User: The target is an NlpC/P60 domain-containing protein from Acetobacteraceae.

Target sequence: MPADGATVAAEARLWIGTPWHHQARLRSVGVDCGGLVVGVARDLGLPLDDYPPGYGRHPDGRSLRAWIEARFTRIAAMEEGAMPLMEFTPGLPQHVGIVTRLAGGWGLVHAWAQLRRVVEHPITDDWTARICRDGAGPLVYRLPGIV

Starting minibinder: RAREIVERLRRRLPNRRRLFRVTRRVLRRLFPNNEDLRRLLEEVARMGGEEGEEDMEEVAEAWLGAYPEEEIERVIEEVIEEL

All structures here are computed, so every effect on binding is a prediction rather than a measurement.

The first round is E51Y. Binder E51, on helix 4, lies against target R116 and forms a salt bridge with it. What happens?

Reply: The mutation is predicted to be deleterious, so the starting design remains the parent. No reliable binding pose emerges, plausibly because tyrosine cannot replace the charge pairing.

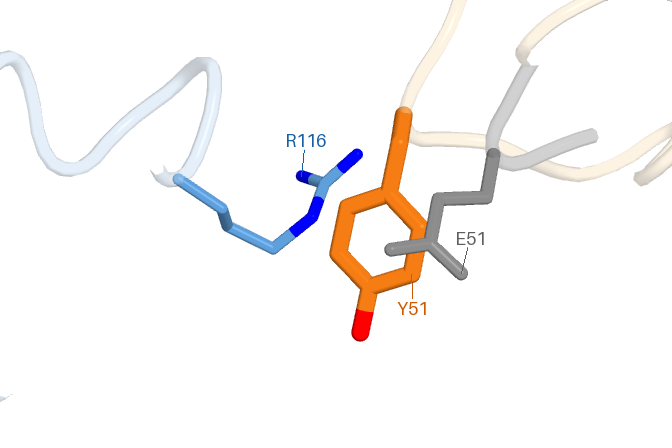
E51Y laid onto the parent's pose near target R116, with the old side chain gray, the new one orange and target residues blue. These views use one predicted model apiece and draw its polar contacts as dashes; the text goes by what most predictions agree on, which may be fewer bonds.

User: What about W63Y? This helix 4 tryptophan rests on target E120, H121 and P122.

Reply: It is predicted to be deleterious and is dropped. The binder's placement becomes uncertain; the smaller ring may cover this patch less well.

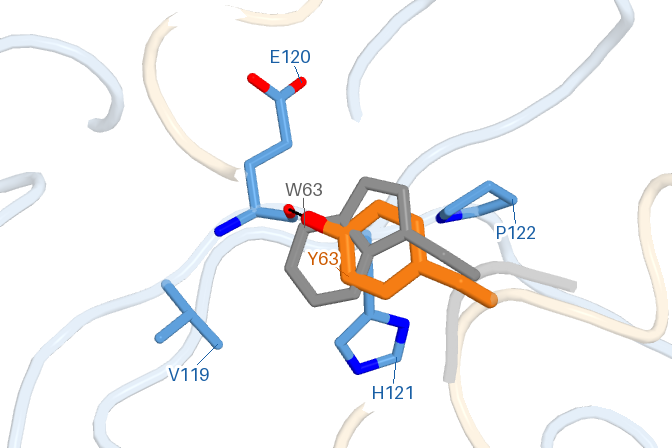
W63Y beside target V119, E120, H121 and P122.

User: Next come E43W and M47W on helix 3. E43 pairs with the charge of target R117, and M47 touches target R116.

Reply: Together they are predicted to be deleterious, and the parent stays. With no dependable pose, lost charge and added bulk are both possible causes.

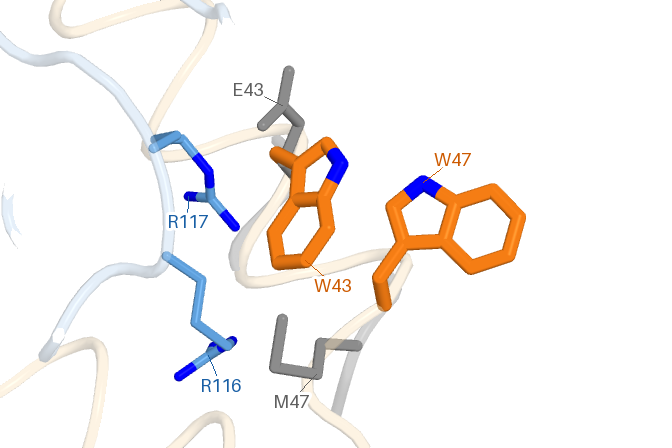
E43W and M47W laid onto the parent's pose near target R116 and R117.

User: And M47Y alone, at that contact with target R116?

Reply: The predicted effect is deleterious, so methionine stays. The binding geometry is unresolved, though a rigid ring may fit poorly here.

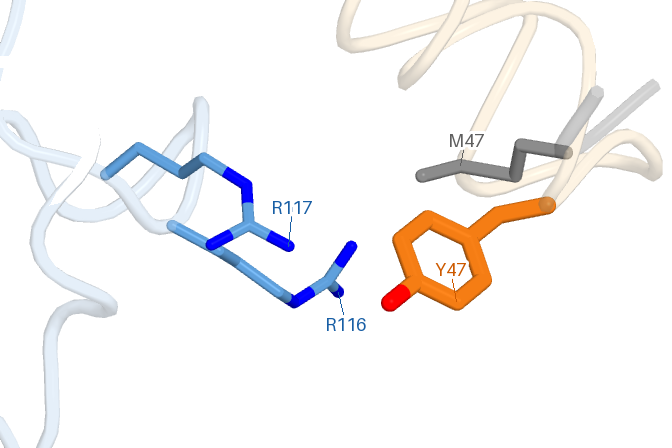
M47Y near target R116 and R117.

User: How about D36W with G65L? D36, on helix 3, touches target I16 near the acidic target E120. G65, on helix 4, grazes target T124.

Reply: This pair is predicted to be deleterious and is discarded. No convincing complex forms in the model, and either larger side chain could be responsible.

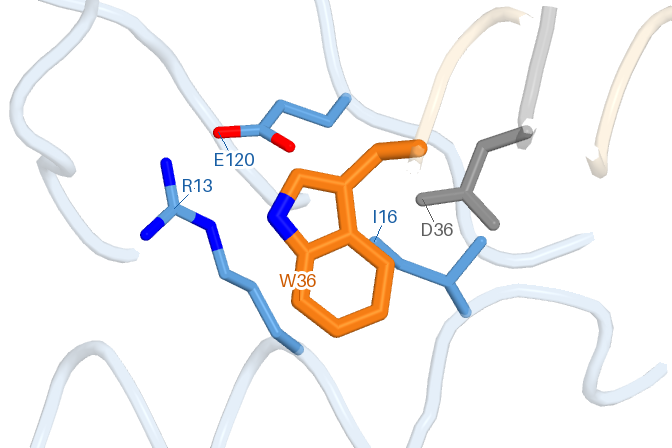
D36W near target R13, I16 and E120.

User: What does D36H do at that same spot by target I16 and E120?

Reply: It is predicted to be beneficial and gives the new parent. Histidine keeps the contact with target I16, and losing the negative charge probably relieves repulsion from target E120.

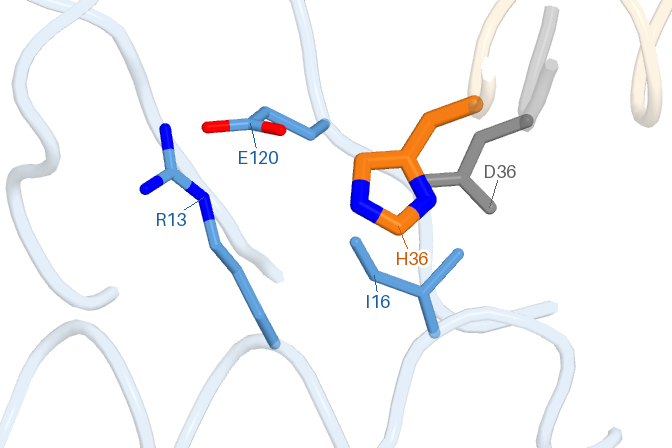
D36H near target R13, I16 and E120.

User: Now D55A and E58D, on helix 4. D55 touches target L115 and forms salt bridges with target R116 and R117. E58 lies against target Q114 and L115, hydrogen bonding to the former.

Reply: The combination is predicted to be deleterious, so neither is kept. Binder D58 retains the hydrogen bond and meets target W112, but binder A55 only brushes target Q114 and L115. The lost salt bridges are a likely cost, although neighboring contacts shift too.

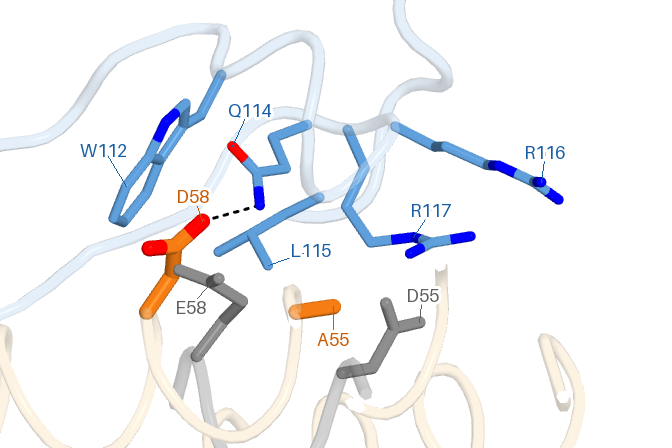
E58D and D55A with target W112, Q114, L115, R116 and R117.

User: What about H36L with E58Q? H36 sits on target I16, and E58 on target Q114 and L115.

Reply: They are predicted to be strongly deleterious, and the parent stands. Without a trustworthy pose, contacts cannot explain the drop.

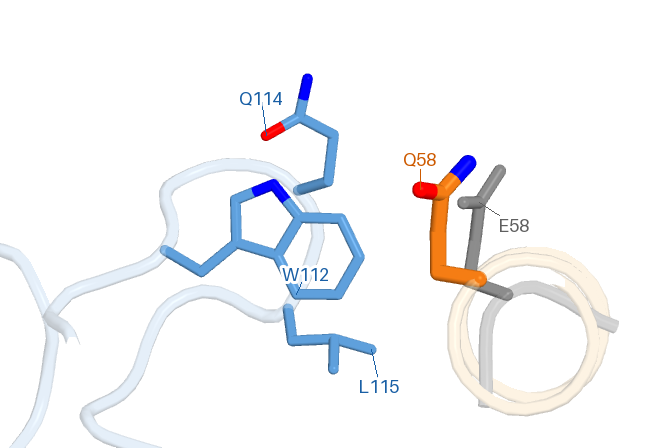
E58Q near target W112, Q114 and L115.

User: And H36Y with E43M, changing the contact with target I16 and the salt bridge to target R117?

Reply: A strongly deleterious effect is predicted, so both are dropped. The binder has no clear placement. Removing the acid may contribute, but its effect is not isolated.

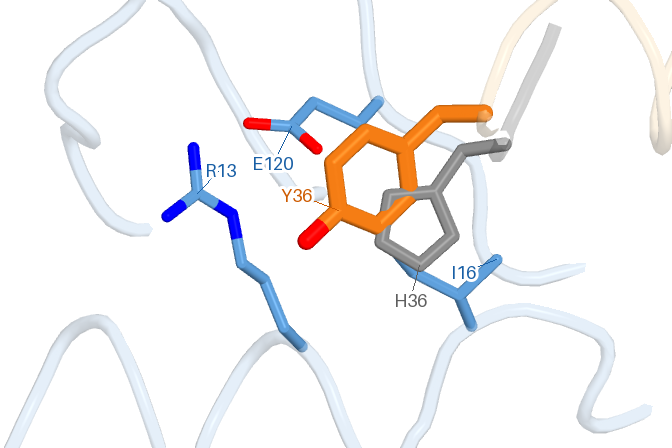
H36Y near target R13, I16 and E120.

User: Y67V changes a binder loop residue that has no lasting contact with the target. Does it matter?

Reply: It is predicted to be beneficial and joins the parent. Valine makes no lasting contact either, so the interface contacts do not explain the gain.

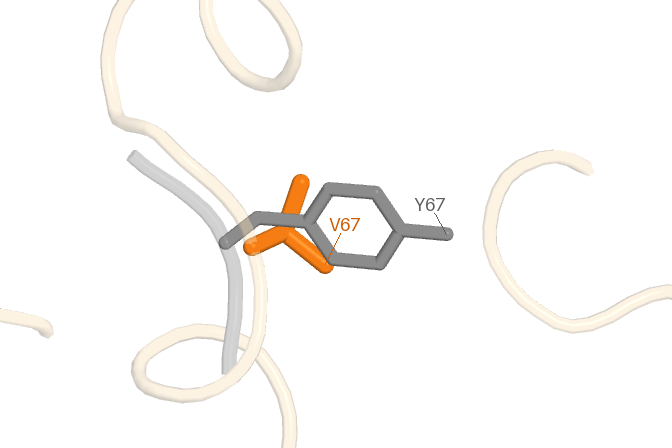
Y67V, with no target residue close enough to draw.

User: Next are M47E and E58M. In this parent, M47 only skims target R116 and R117, while E58 touches target L115 and hydrogen bonds to target Q114.

Reply: The pair is predicted to be beneficial, and both carry forward. Binder E47 forms salt bridges with target R116 and R117, while binder M58 lies across target W112, Q114 and L115. Better charge matching and nonpolar packing may each help, but their shares cannot be separated.

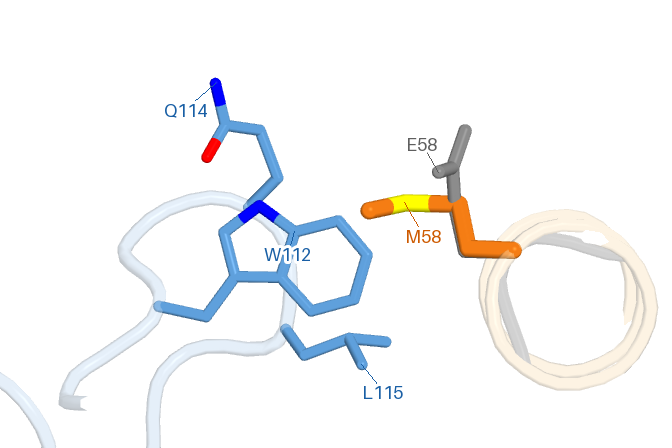
E58M near target W112, Q114 and L115.

User: What about A66Y, where the helix 4 alanine rests on target P122?

Reply: This is predicted to be strongly deleterious, so alanine stays. Tyrosine touches target G104, G105 and P122 and hydrogen bonds to the backbone of target A103, G104 and G105. Those added contacts do not explain the result; perhaps accommodating the ring strains the overall fit.

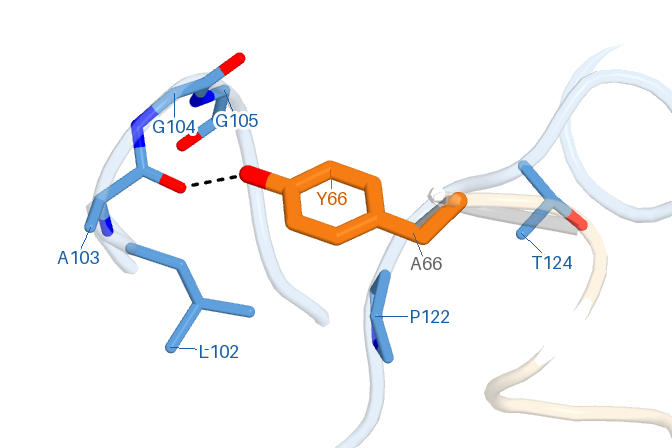
A66Y with target L102, A103, G104, G105, P122 and T124.

User: Now A2G and E43L. A2, on helix 1, grazes target D126, and E43 pairs with target R117.

Reply: The predicted effect is strongly deleterious, and neither is retained. Neither new residue holds a target contact, and binder L40 leaves target R117, although binder R1 gains a backbone hydrogen bond to target D126. A loosened helix 3 contact is a plausible cause, though glycine may also destabilize helix 1.

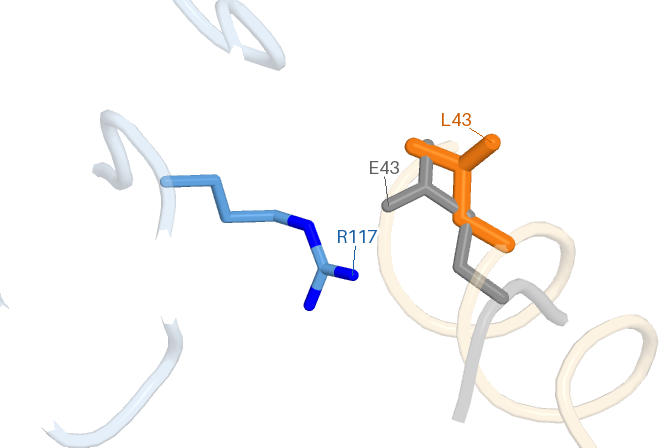
E43L near target R117.

User: What if those positions, by target D126 and R117, take A2D and E43R?

Reply: That round is predicted to be deleterious, leaving the parent unchanged. Binder D2 hydrogen bonds to target T124 and D126, and binder R1 pairs with target D125, but binder L40 again loses target R117. Each mutation puts like charges together, aspartate by target D126 and arginine by target R117, which may outweigh the new bonds.

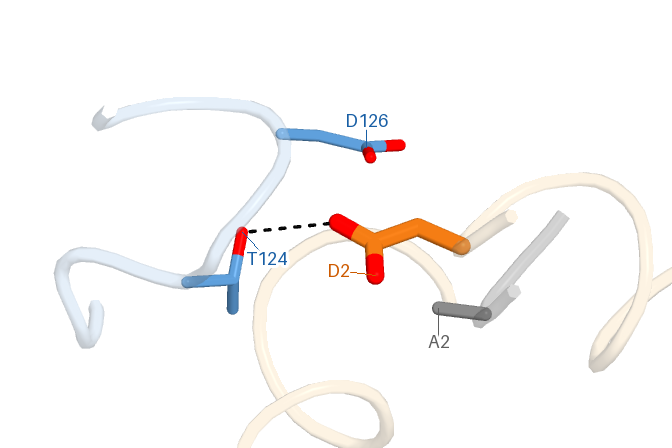
A2D near target T124 and D126.

User: How about W63Y with G65S? W63 now lies on target H121 and P122, and G65 brushes target T124.

Reply: These are predicted to be deleterious and are set aside. Tyrosine keeps those contacts and hydrogen bonds to the target E120 backbone, while serine skims target T124 and D126. Since W63Y also loses ground alone, tryptophan's broader ring seems preferable.

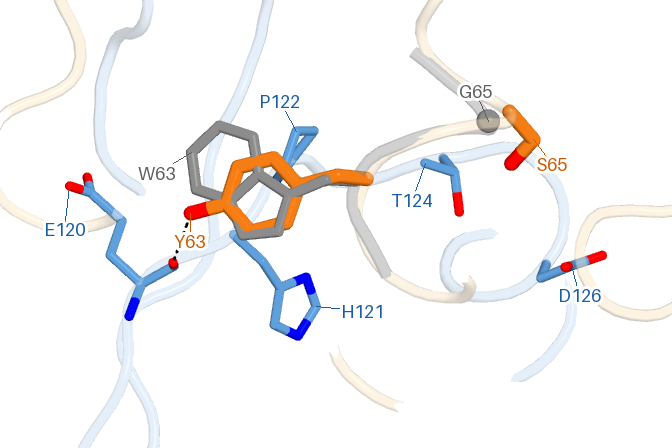
W63Y and G65S with target E120, H121, P122, T124 and D126.

User: And A62Y with W63F? On helix 4, A62 nestles against target W112 and H121, while W63 covers target H121 and P122.

Reply: They are predicted to be strongly deleterious, so the parent holds. No credible pose emerges. Crowding at binder position 62, a smaller ring at 63, or both could be responsible.

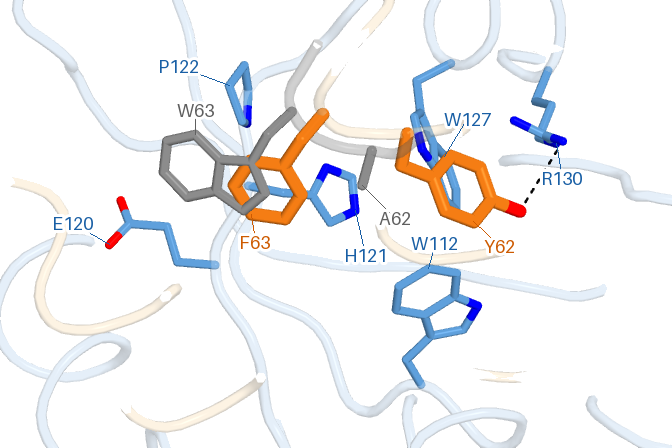
A62Y and W63F with target W112, E120, H121, P122, W127 and R130.

User: Next, R18A and D55M. R18, on helix 2, has no persistent target contact. D55 touches target L115 and pairs with target R116.

Reply: The predicted effect is deleterious, and both are rejected. Methionine lies against target L115 and R116 without the salt bridge, and binder E47 loses its bridge to target R117. This suggests a weakened charge network, though R18A could contribute.

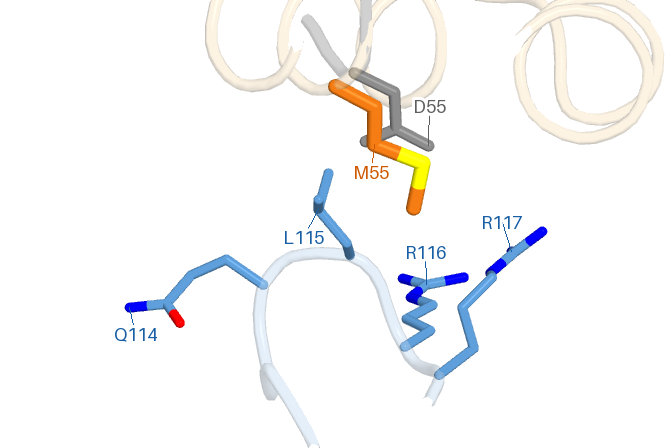
D55M near target Q114, L115, R116 and R117.

User: What does E51M do to the glutamate that lies against target R116 and pairs with its charge?

Reply: It is predicted to be deleterious, so glutamate stays. Methionine meets target L115 and R117, and binder E50 gains a backbone hydrogen bond to target R116. However, binder E47 loses its salt bridges and binder L40 slips off target R117, suggesting that binder E51 helps hold its neighbors in register.

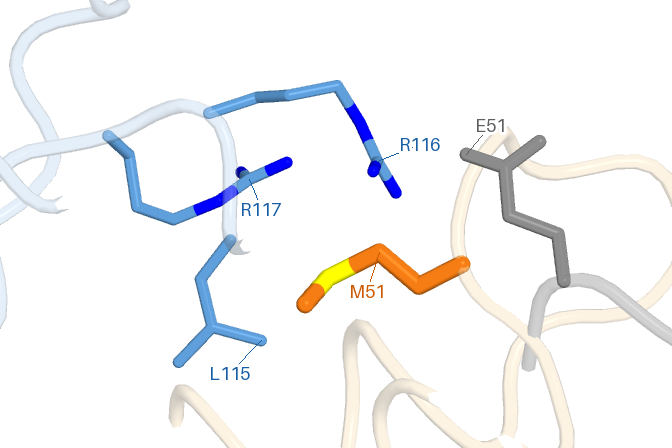
E51M near target L115, R116 and R117, with the parent laid onto the new pose.

User: How about E47Q with A62G? E47, on helix 3, forms salt bridges with target R116 and R117. A62, on helix 4, sits against target W112 and H121.

Reply: Together they are predicted to be strongly deleterious, so the parent is kept. Binder Q47 only grazes the two target arginines, and binder G62 makes just glancing contact with target H121, P122 and T124. The lost salt bridges and the missing alanine methyl group may both matter, but this round cannot tell them apart.

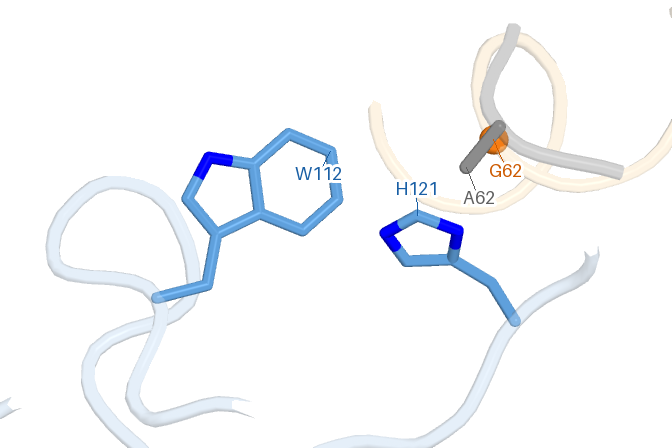
A62G near target W112 and H121.

User: Which design comes out best, and what does this target want?

Reply: The best carries D36H, M47E, E58M and Y67V. It is predicted to bind far better than the start, with a confidently modeled interface.

Final sequence: RAREIVERLRRRLPNRRRLFRVTRRVLRRLFPNNEHLRRLLEEVAREGGEEGEEDMEMVAEAWLGAVPEEEIERVIEEVIEEL

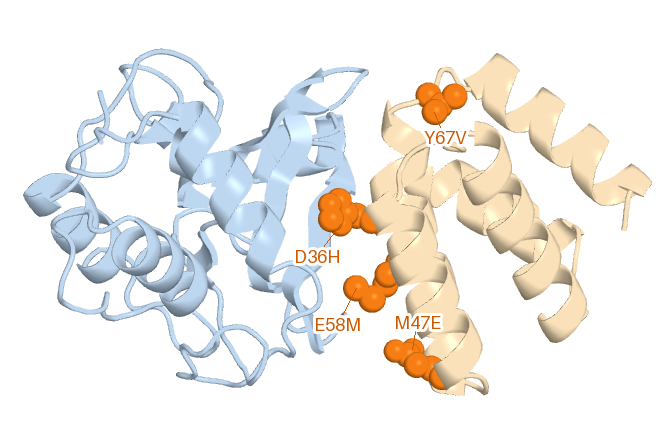
The final complex, with the target pale blue, the binder pale orange and side chains that differ from the start as orange spheres.

The predictions favor acidic side chains at binder positions 43, 47, 51 and 55, facing target R116 and R117. The evidence is cleanest at 51, because the other acids are only added or removed alongside a second mutation. Near target I16 and E120, histidine is favored over aspartate at binder position 36.

They also favor a nonpolar face on binder helix 4: M58 against target W112, Q114 and L115, V59 on target L115, and W63 over target H121 and P122, with small alanines at binder positions 62 and 66. Binder L40 adds packing on target R117 and V119, while binder V67 is favored without an evident contact.

The models argue against neutralizing or reversing the acidic cluster, shrinking binder W63, placing large rings at binder 47 or 66, and possibly making binder A62 either larger or smaller. Extra hydrogen bonds alone do not ensure better predicted binding.